Researcher: The target is a DUF5606 domain-containing protein from Bacteroidota, possibly a single domain of it. The site spans strands, loops and a helical face.

Target sequence: MNLTEILAISGKPGLYRMVAQSKNGLIVESLDDDKRFPVYSTHQISALEEISIYTYEEDVPLKEVFEKMYNVLEGKEAMSPKSNKKEMMAFFETVLPEYNQEQVYASDVKKIIQWYNIFHKHGMLSFDDKEKEEDVADAKSEKTENDNAE

Starting minibinder, 87 residues: DRELFLEVLEFLERLYEENGDPYVLYEQMRELVRRGGRYHIEATGPPSYYVYLFLRFRAHLREEGSRGREVDVEEWFREQREEALRQ

Predicted starting complex, target first:
Amino acid sequence: MNLTEILAISGKPGLYRMVAQSKNGLIVESLDDDKRFPVYSTHQISALEEISIYTYEEDVPLKEVFEKMYNVLEGKEAMSPKSNKKEMMAFFETVLPEYNQEQVYASDVKKIIQWYNIFHKHGMLSFDDKEKEEDVADAKSEKTENDNAE
Amino acid sequence: DRELFLEVLEFLERLYEENGDPYVLYEQMRELVRRGGRYHIEATGPPSYYVYLFLRFRAHLREEGSRGREVDVEEWFREQREEALRQ
Repeated sequence: MNLTEILAISGKPGLYRMVAQSKNGLIVESLDDDKRFPVYSTHQISALEEISIYTYEEDVPLKEVFEKMYNVLEGKEAMSPKSNKKEMMAFFETVLPEYNQEQVYASDVKKIIQWYNIFHKHGMLSFDDKEKEEDVADAKSEKTENDNAE
Repeated sequence: DRELFLEVLEFLERLYEENGDPYVLYEQMRELVRRGGRYHIEATGPPSYYVYLFLRFRAHLREEGSRGREVDVEEWFREQREEALRQ
């Protein structure tokens, strides 16, 4: 799963991908309808790639939270983000039992569930791909470094 | 808030001046973004400004790197300030 350049924008539904920049700001594309817009410093944006969820031990990167959700749900869609608050928080406790209940808000969990379902819809919940590149990386790195060292 | 955004730019430029390495600045910006997202997943105010500038700076580094050019960080900061005054 790759959260690089995936954004949430306050006041706008869904998720966006940064696709370019210009003198007028960031250019983003909606995951929902592929429409592109400029985003400025006056917008309130969050980068999912750098979000972590607070626990009573170590913070857990959002990517890892999505992987835990995927495993608990056996690859299926999560409940609707319109579900009962109690049910969503109980579900999240099964995903991340150590989550800090004083610092993680119900609105945060609702957004995490919304985002999981968006990624599920778009087939972006893939957690195996990084473990497969090892077969080529060592040989590639050695040859590339020798060629560039000239 | 334009004034606060300009203060963020000044702070980041001061961090750059301490080391003079664009890639060290990049990692410092990443850490600032990470700290802002640690407890609340929706960024507002200064944390959102760090996200905006981090994404723009990363894209700039990639553009300059792909063409084999050195990064002019002072010029980049000037461009960001000029843009903020237009918005």

How do they meet?

Modeller: All structures and binding changes here are computational predictions, not measurements. Binder helix 3 covers target Leu7, Leu26 and Ile45, the preceding loop reaches target Trp115, and binder arginines pair with nearby acidic residues. Each mutant is compared with the reference, the best design so far.

Researcher: What does R34Y/R58N/R86Y do to the binder?

Modeller: It is predicted to bind far worse. Binder Arg34 and Arg58 form salt bridges with target Glu50 and Glu49, so removing their charges plausibly hurts. The mutant cannot be placed reliably, leaving its contacts unknown.

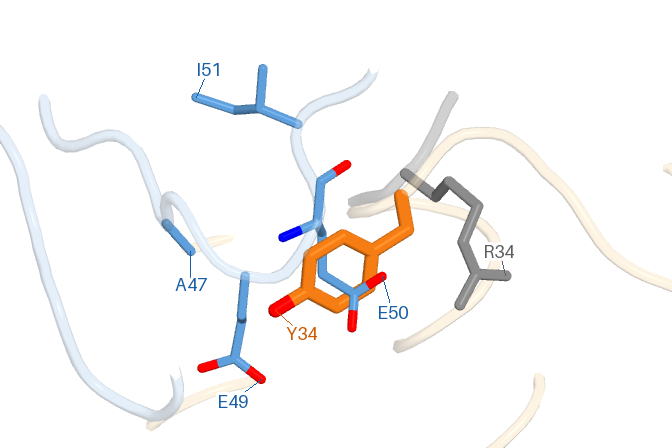
R34Y overlaid on the earlier pose, with the old side chain gray, the new one orange, and target Glu49 and Glu50 blue. These views use one predicted model apiece and draw its polar contacts as dashes; the text counts only contacts that most of the models share.

Researcher: And G37Q/E83I?

Modeller: Predicted affinity increases, making this the reference. Where Gly37 hardly reaches the target, Gln37 rests against target Ser46 and Ile51 and hydrogen-bonds to the backbone of Ala47 and Glu50. E83I trades a hydrogen bond to target Gly25 for packing on Asn24. Either substitution could supply the gain.

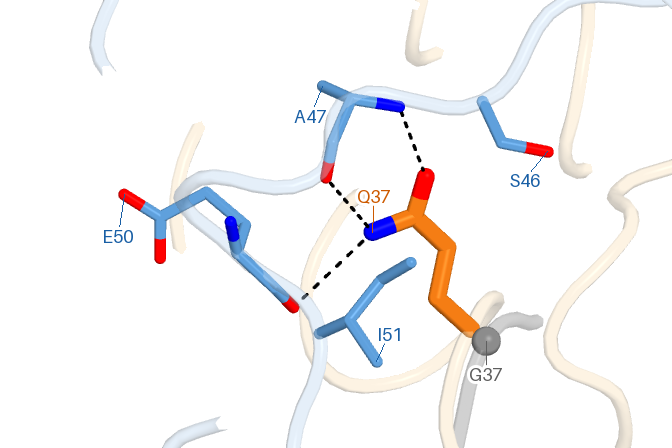
G37Q beside target Ser46, Ala47, Glu50 and Ile51.

Researcher: What about Y39G/I41L/G45P?

Modeller: It scores above the reference and replaces it. Gly39 gives up packing on target Tyr54 for a backbone hydrogen bond with Ser52, perhaps through glycine's flexibility. Leu41 keeps isoleucine's contacts with target Ile112 and Trp115, and its backbone bonds to Ser46. Pro45 packs against target Gln44 instead of hydrogen-bonding to it. The credit belongs to the set.

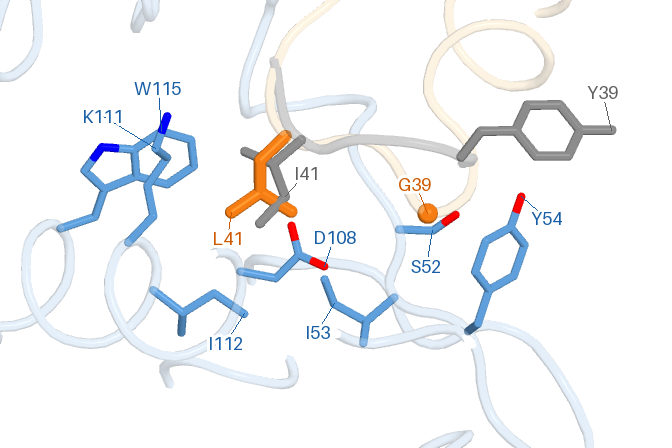
I41L and Y39G with target Ser52, Tyr54, Ile112 and Trp115.

Researcher: How does S48Q/R86Q fare?

Modeller: The pair is computed to be unfavorable. Gln48 touches target Gln44 as serine does, and Gln86 removes a like charge near target Lys23, which should be harmless. The cost may lie elsewhere, as binder Pro45 and Val51 lose packing on target Gln44 and Ala47.

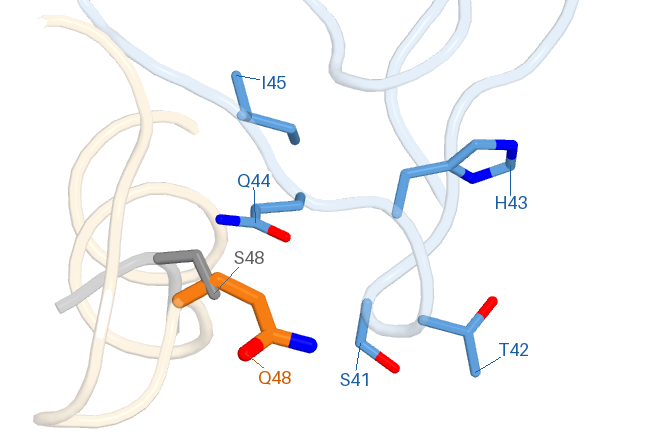
S48Q near target His43, Gln44 and Ile45.

Researcher: And H40R/A43P?

Modeller: Predicted affinity is essentially unchanged, so the reference stays. Binder position 40 remains peripheral. Proline lacks the amide hydrogen of Ala43, whose backbone bond to target Ser46 disappears, but new packing on target Ser10, Gln44 and Ile45 may compensate.

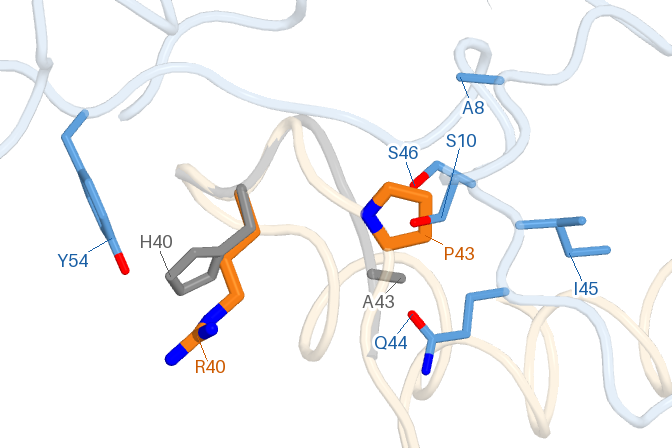
A43P and H40R with target Ser10, Gln44, Ser46 and Tyr54.

Researcher: What happens with S48I/F54Y/Q87I?

Modeller: It scores far below the reference. Binder position 48 moves from target Gln44 toward Leu26, Tyr54 gains a hydrogen bond to target Glu50, and Ile87 loses glutamine's bond to target Asn24. The binder shifts and loses its backbone pairing with target Ser52, suggesting that the new contacts come at the expense of the overall fit.

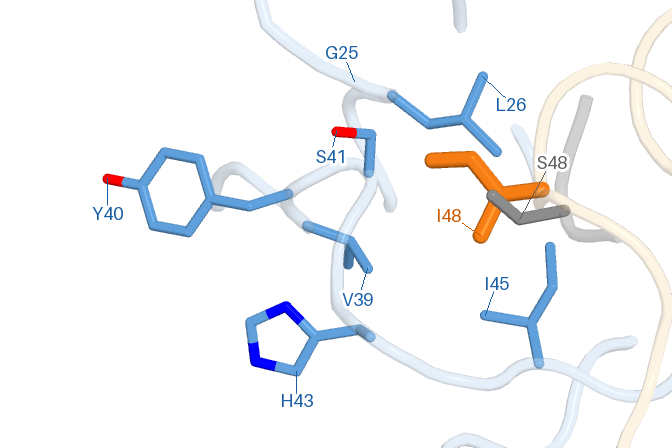
S48I near target Leu26, Ser41 and Ile45, with the old binder overlaid on the new pose.

Researcher: And F5R/A43P/V51A?

Modeller: It scores about level with the reference. Arg5 keeps phenylalanine's contact with target Ser41, and Pro43 again exchanges a hydrogen bond for packing. The smaller Ala51 retains target Ile45 but loses Ser46 and Ala47.

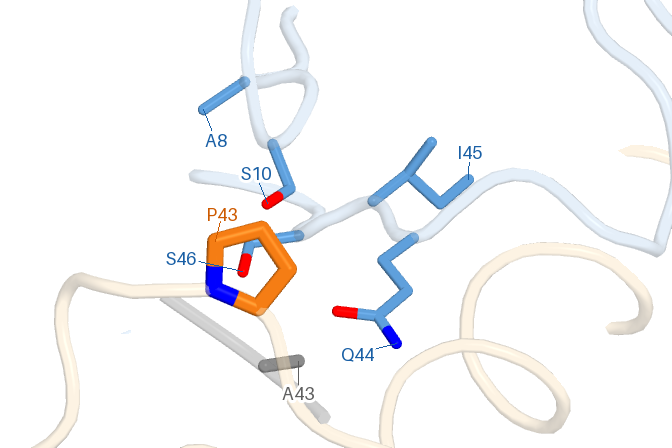
A43P beside target Ser10, Gln44 and Ile45.

Researcher: What about R34N/E42F/R56F?

Modeller: Predicted affinity decreases sharply. Asn34 swaps the salt bridge to target Glu50 for hydrogen bonds, and Phe42 swaps the one to target Lys111 for packing. Phe56 still covers target Gly25 and Leu26 but cannot reproduce arginine's hydrogen bonds to target Gln21, Ser22, Lys23 and Gly25. These polar losses probably add up.

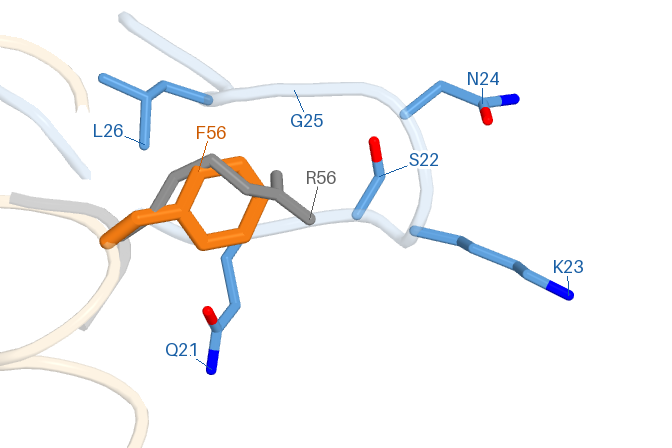
R56F with target Gln21 through Leu26.

Researcher: And E27R/E42F?

Modeller: This mutant is predicted to bind worse. Phe42 again replaces the salt bridge with packing on target Ala8, Ile9, Ser10 and Lys111. Binder position 27 makes no lasting contact either way, though both substitutions remove negative charge. Their effects cannot be separated.

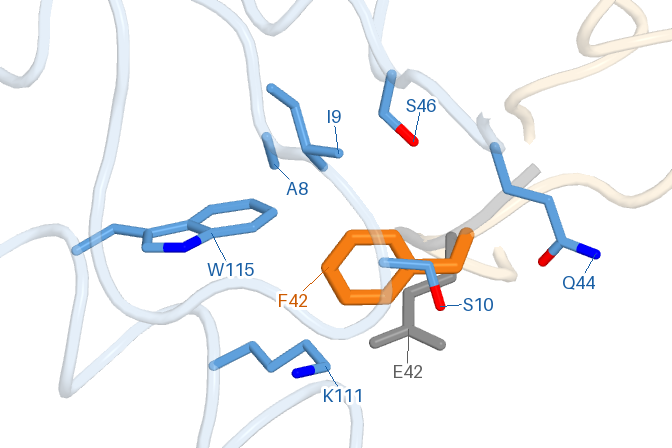
E42F near target Ala8, Ile9, Ser10 and Lys111.

Researcher: How about F5L/R62K?

Modeller: The pair is computed to be roughly neutral. Leu5 only grazes target Ser41, where phenylalanine packs. Lys62 loses arginine's contact with target Val136 but preserves the salt bridge to Glu5, so a positive charge may suffice there.

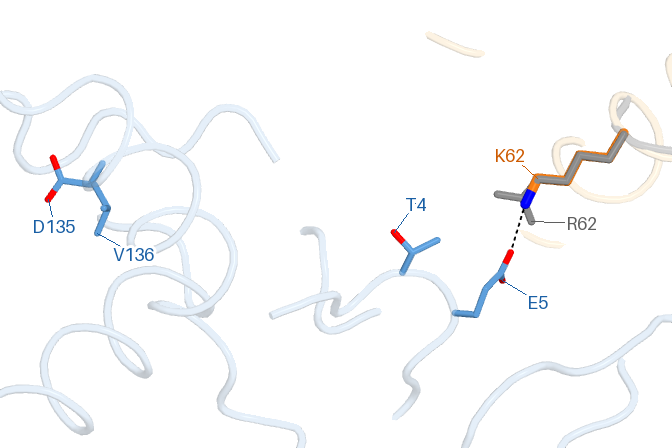
R62K with target Glu5 and Val136.

Researcher: And L55R/I83W?

Modeller: It is predicted to bind much worse. Binder Leu55 lies against target Leu7 and Leu26. Arg55 leaves Leu7 and pairs with target Glu5 and Glu49, while binder Arg58 loses its own bridge to Glu5. Putting charge on this hydrophobic patch may be costly, although Trp83, which touches target Lys23 as well as Asn24, could contribute.

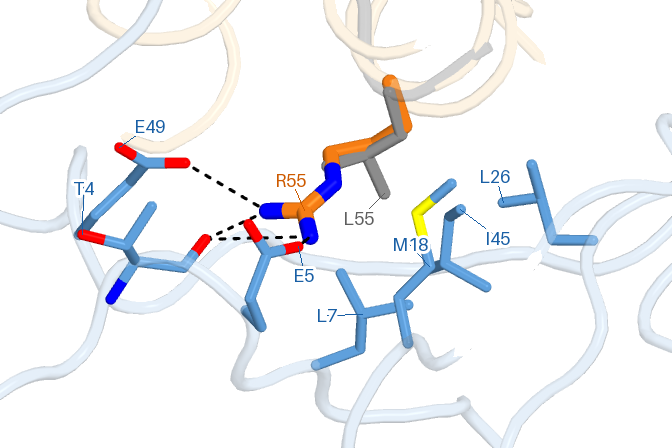
L55R among target Glu5, Leu7, Leu26 and Glu49.

Researcher: What does H40I/P45R/L55E do?

Modeller: It is computed to be strongly unfavorable. Ile40 stays marginal, and Arg45 keeps contact with target Gln44 while adding a bond to the Thr42 backbone. Glu55 is the likeliest cause, bringing negative charge onto the hydrophobic patch and close to target Glu5 and Glu49.

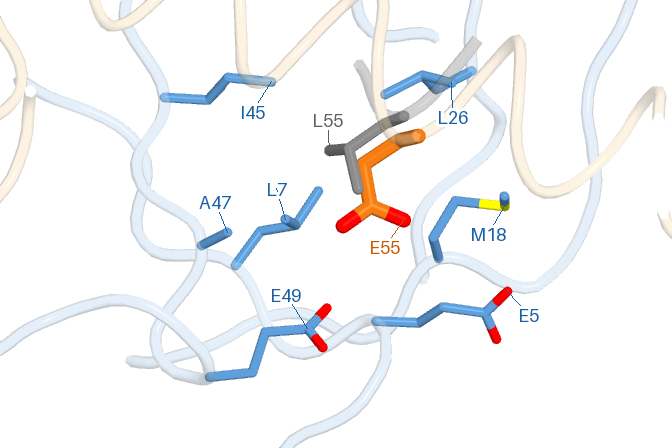
L55E among target Glu5, Leu7, Leu26 and Glu49.

Researcher: And R30N/L41N?

Modeller: Predicted affinity decreases. Asn30 forfeits the salt bridge to target Glu50. Asn41 retains none of leucine's packing against target Asp108, Lys111, Ile112 and Trp115, a surface that probably prefers a nonpolar partner. Either loss could matter.

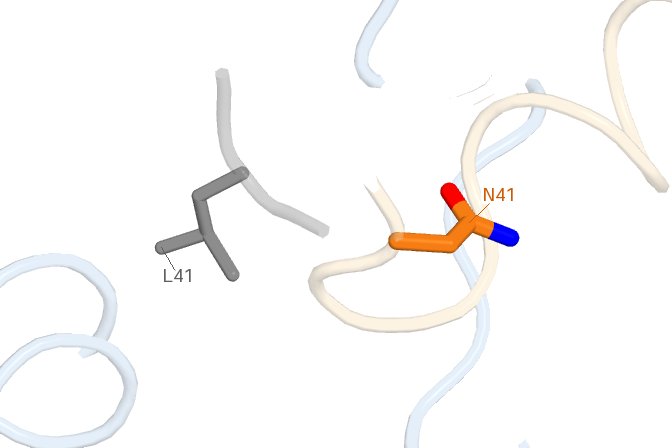
L41N with the old binder overlaid on the new pose and no target residue near enough to draw.

Researcher: What about F5A/L55H/E63Q?

Modeller: It scores far below the reference. Ala5 loses contact with target Ser41, and binder position 63 stays at the fringe. His55 keeps leucine's partners and adds target Met18. A polar ring may suit that patch poorly, but the contacts alone don't explain so large a drop.

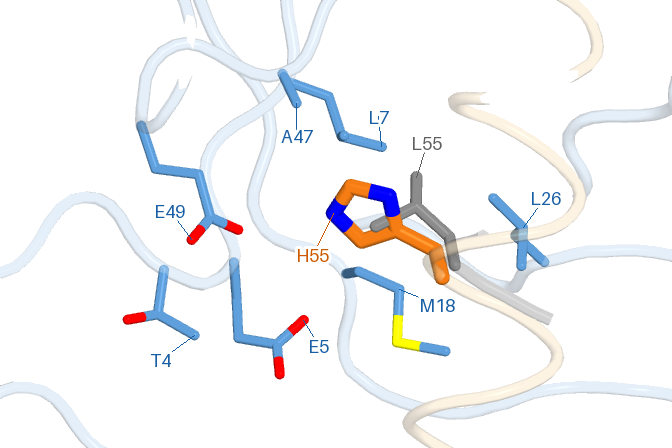
L55H with target Leu7, Met18 and Leu26.

Researcher: And E42F/V51A/F54L?

Modeller: Predicted binding is about the same. Phe42 again loses the salt bridge, but its packing now extends to target Trp115. Ala51 keeps only target Ile45, and Leu54, like phenylalanine, skims target Glu49. E42F is thus tolerated in some combinations.

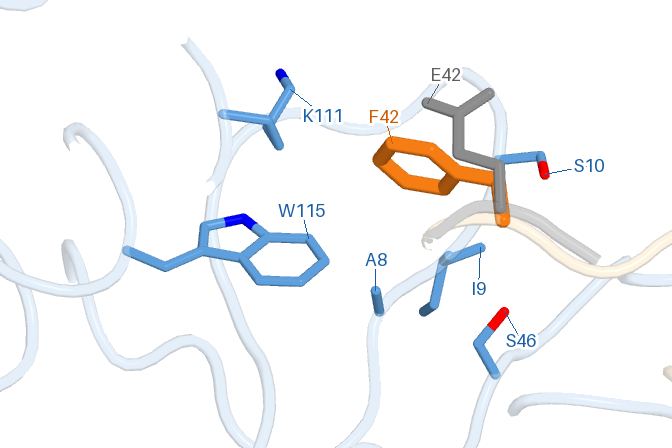
E42F near target Ile9, Lys111 and Trp115.

Researcher: How does F5R/H40R fare?

Modeller: It scores on a par with the reference. Arg5 loosens the contact with target Ser41, and Arg40, like histidine, only brushes target Ile51 and Ser52. Both binder positions appear permissive.

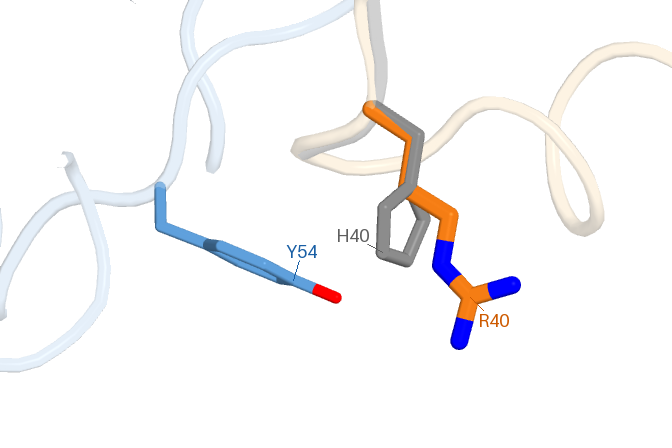
H40R beside target Tyr54.

Researcher: And Y23N/L55S?

Modeller: Predicted affinity hardly changes. Asn23 gives up tyrosine's packing on target Val136 and Lys140, and Ser55 keeps target Leu26 but loses Leu7. Leucine therefore seems dispensable, and the earlier trouble at this position may reflect charge or polar bulk rather than polarity alone.

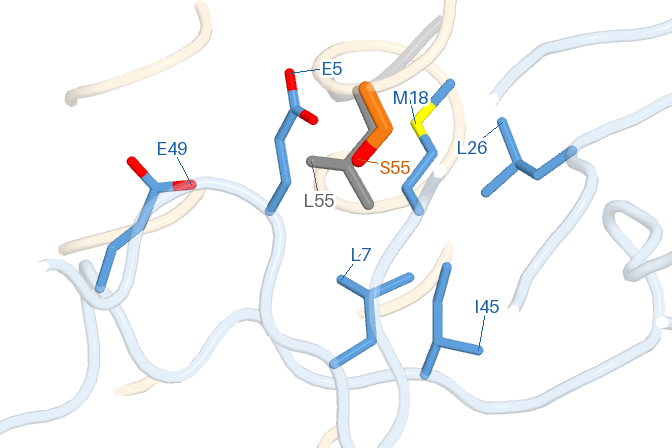
L55S with target Leu7, Met18 and Leu26.

Researcher: Which design is best overall?

Modeller: The one carrying G37Q/Y39G/I41L/G45P/E83I. It is predicted to bind better than the start, and its interface is modelled with confidence.

Final sequence: DRELFLEVLEFLERLYEENGDPYVLYEQMRELVRRGQRGHLEATPPPSYYVYLFLRFRAHLREEGSRGREVDVEEWFREQREIALRQ

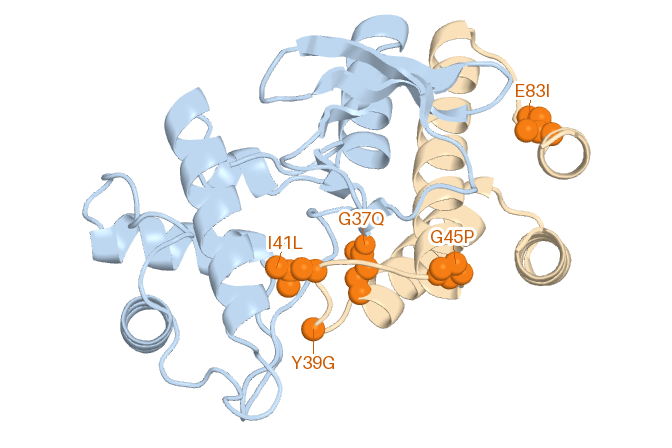
The final complex, with the target pale blue, the binder pale orange and side chains that differ from the start as orange spheres.

Researcher: What does this target want from a binder?

Modeller: Substitutions come in groups, so individual roles are inferred. The predictions favor binder Gln37 bonding to the target backbone, and a loop with Gly39, Pro45 and a nonpolar Leu41 against target Ile112 and Trp115. Binder Ile83 accompanies these, and the unvaried Tyr52 covers target Leu26 and Ile45.

They also favor keeping positive charges at binder positions 30, 34, 58 and 62, facing target Glu50, Glu49 and Glu5, with binder Arg56 donating hydrogen bonds around target Gln21. Binder position 55 accepts leucine or a small serine, while positions 5 and 40 allow some variety.

They disfavor charged or bulky polar side chains at binder position 55, removing the arginines that pair with target acids, and added bulk that shifts the binder's pose.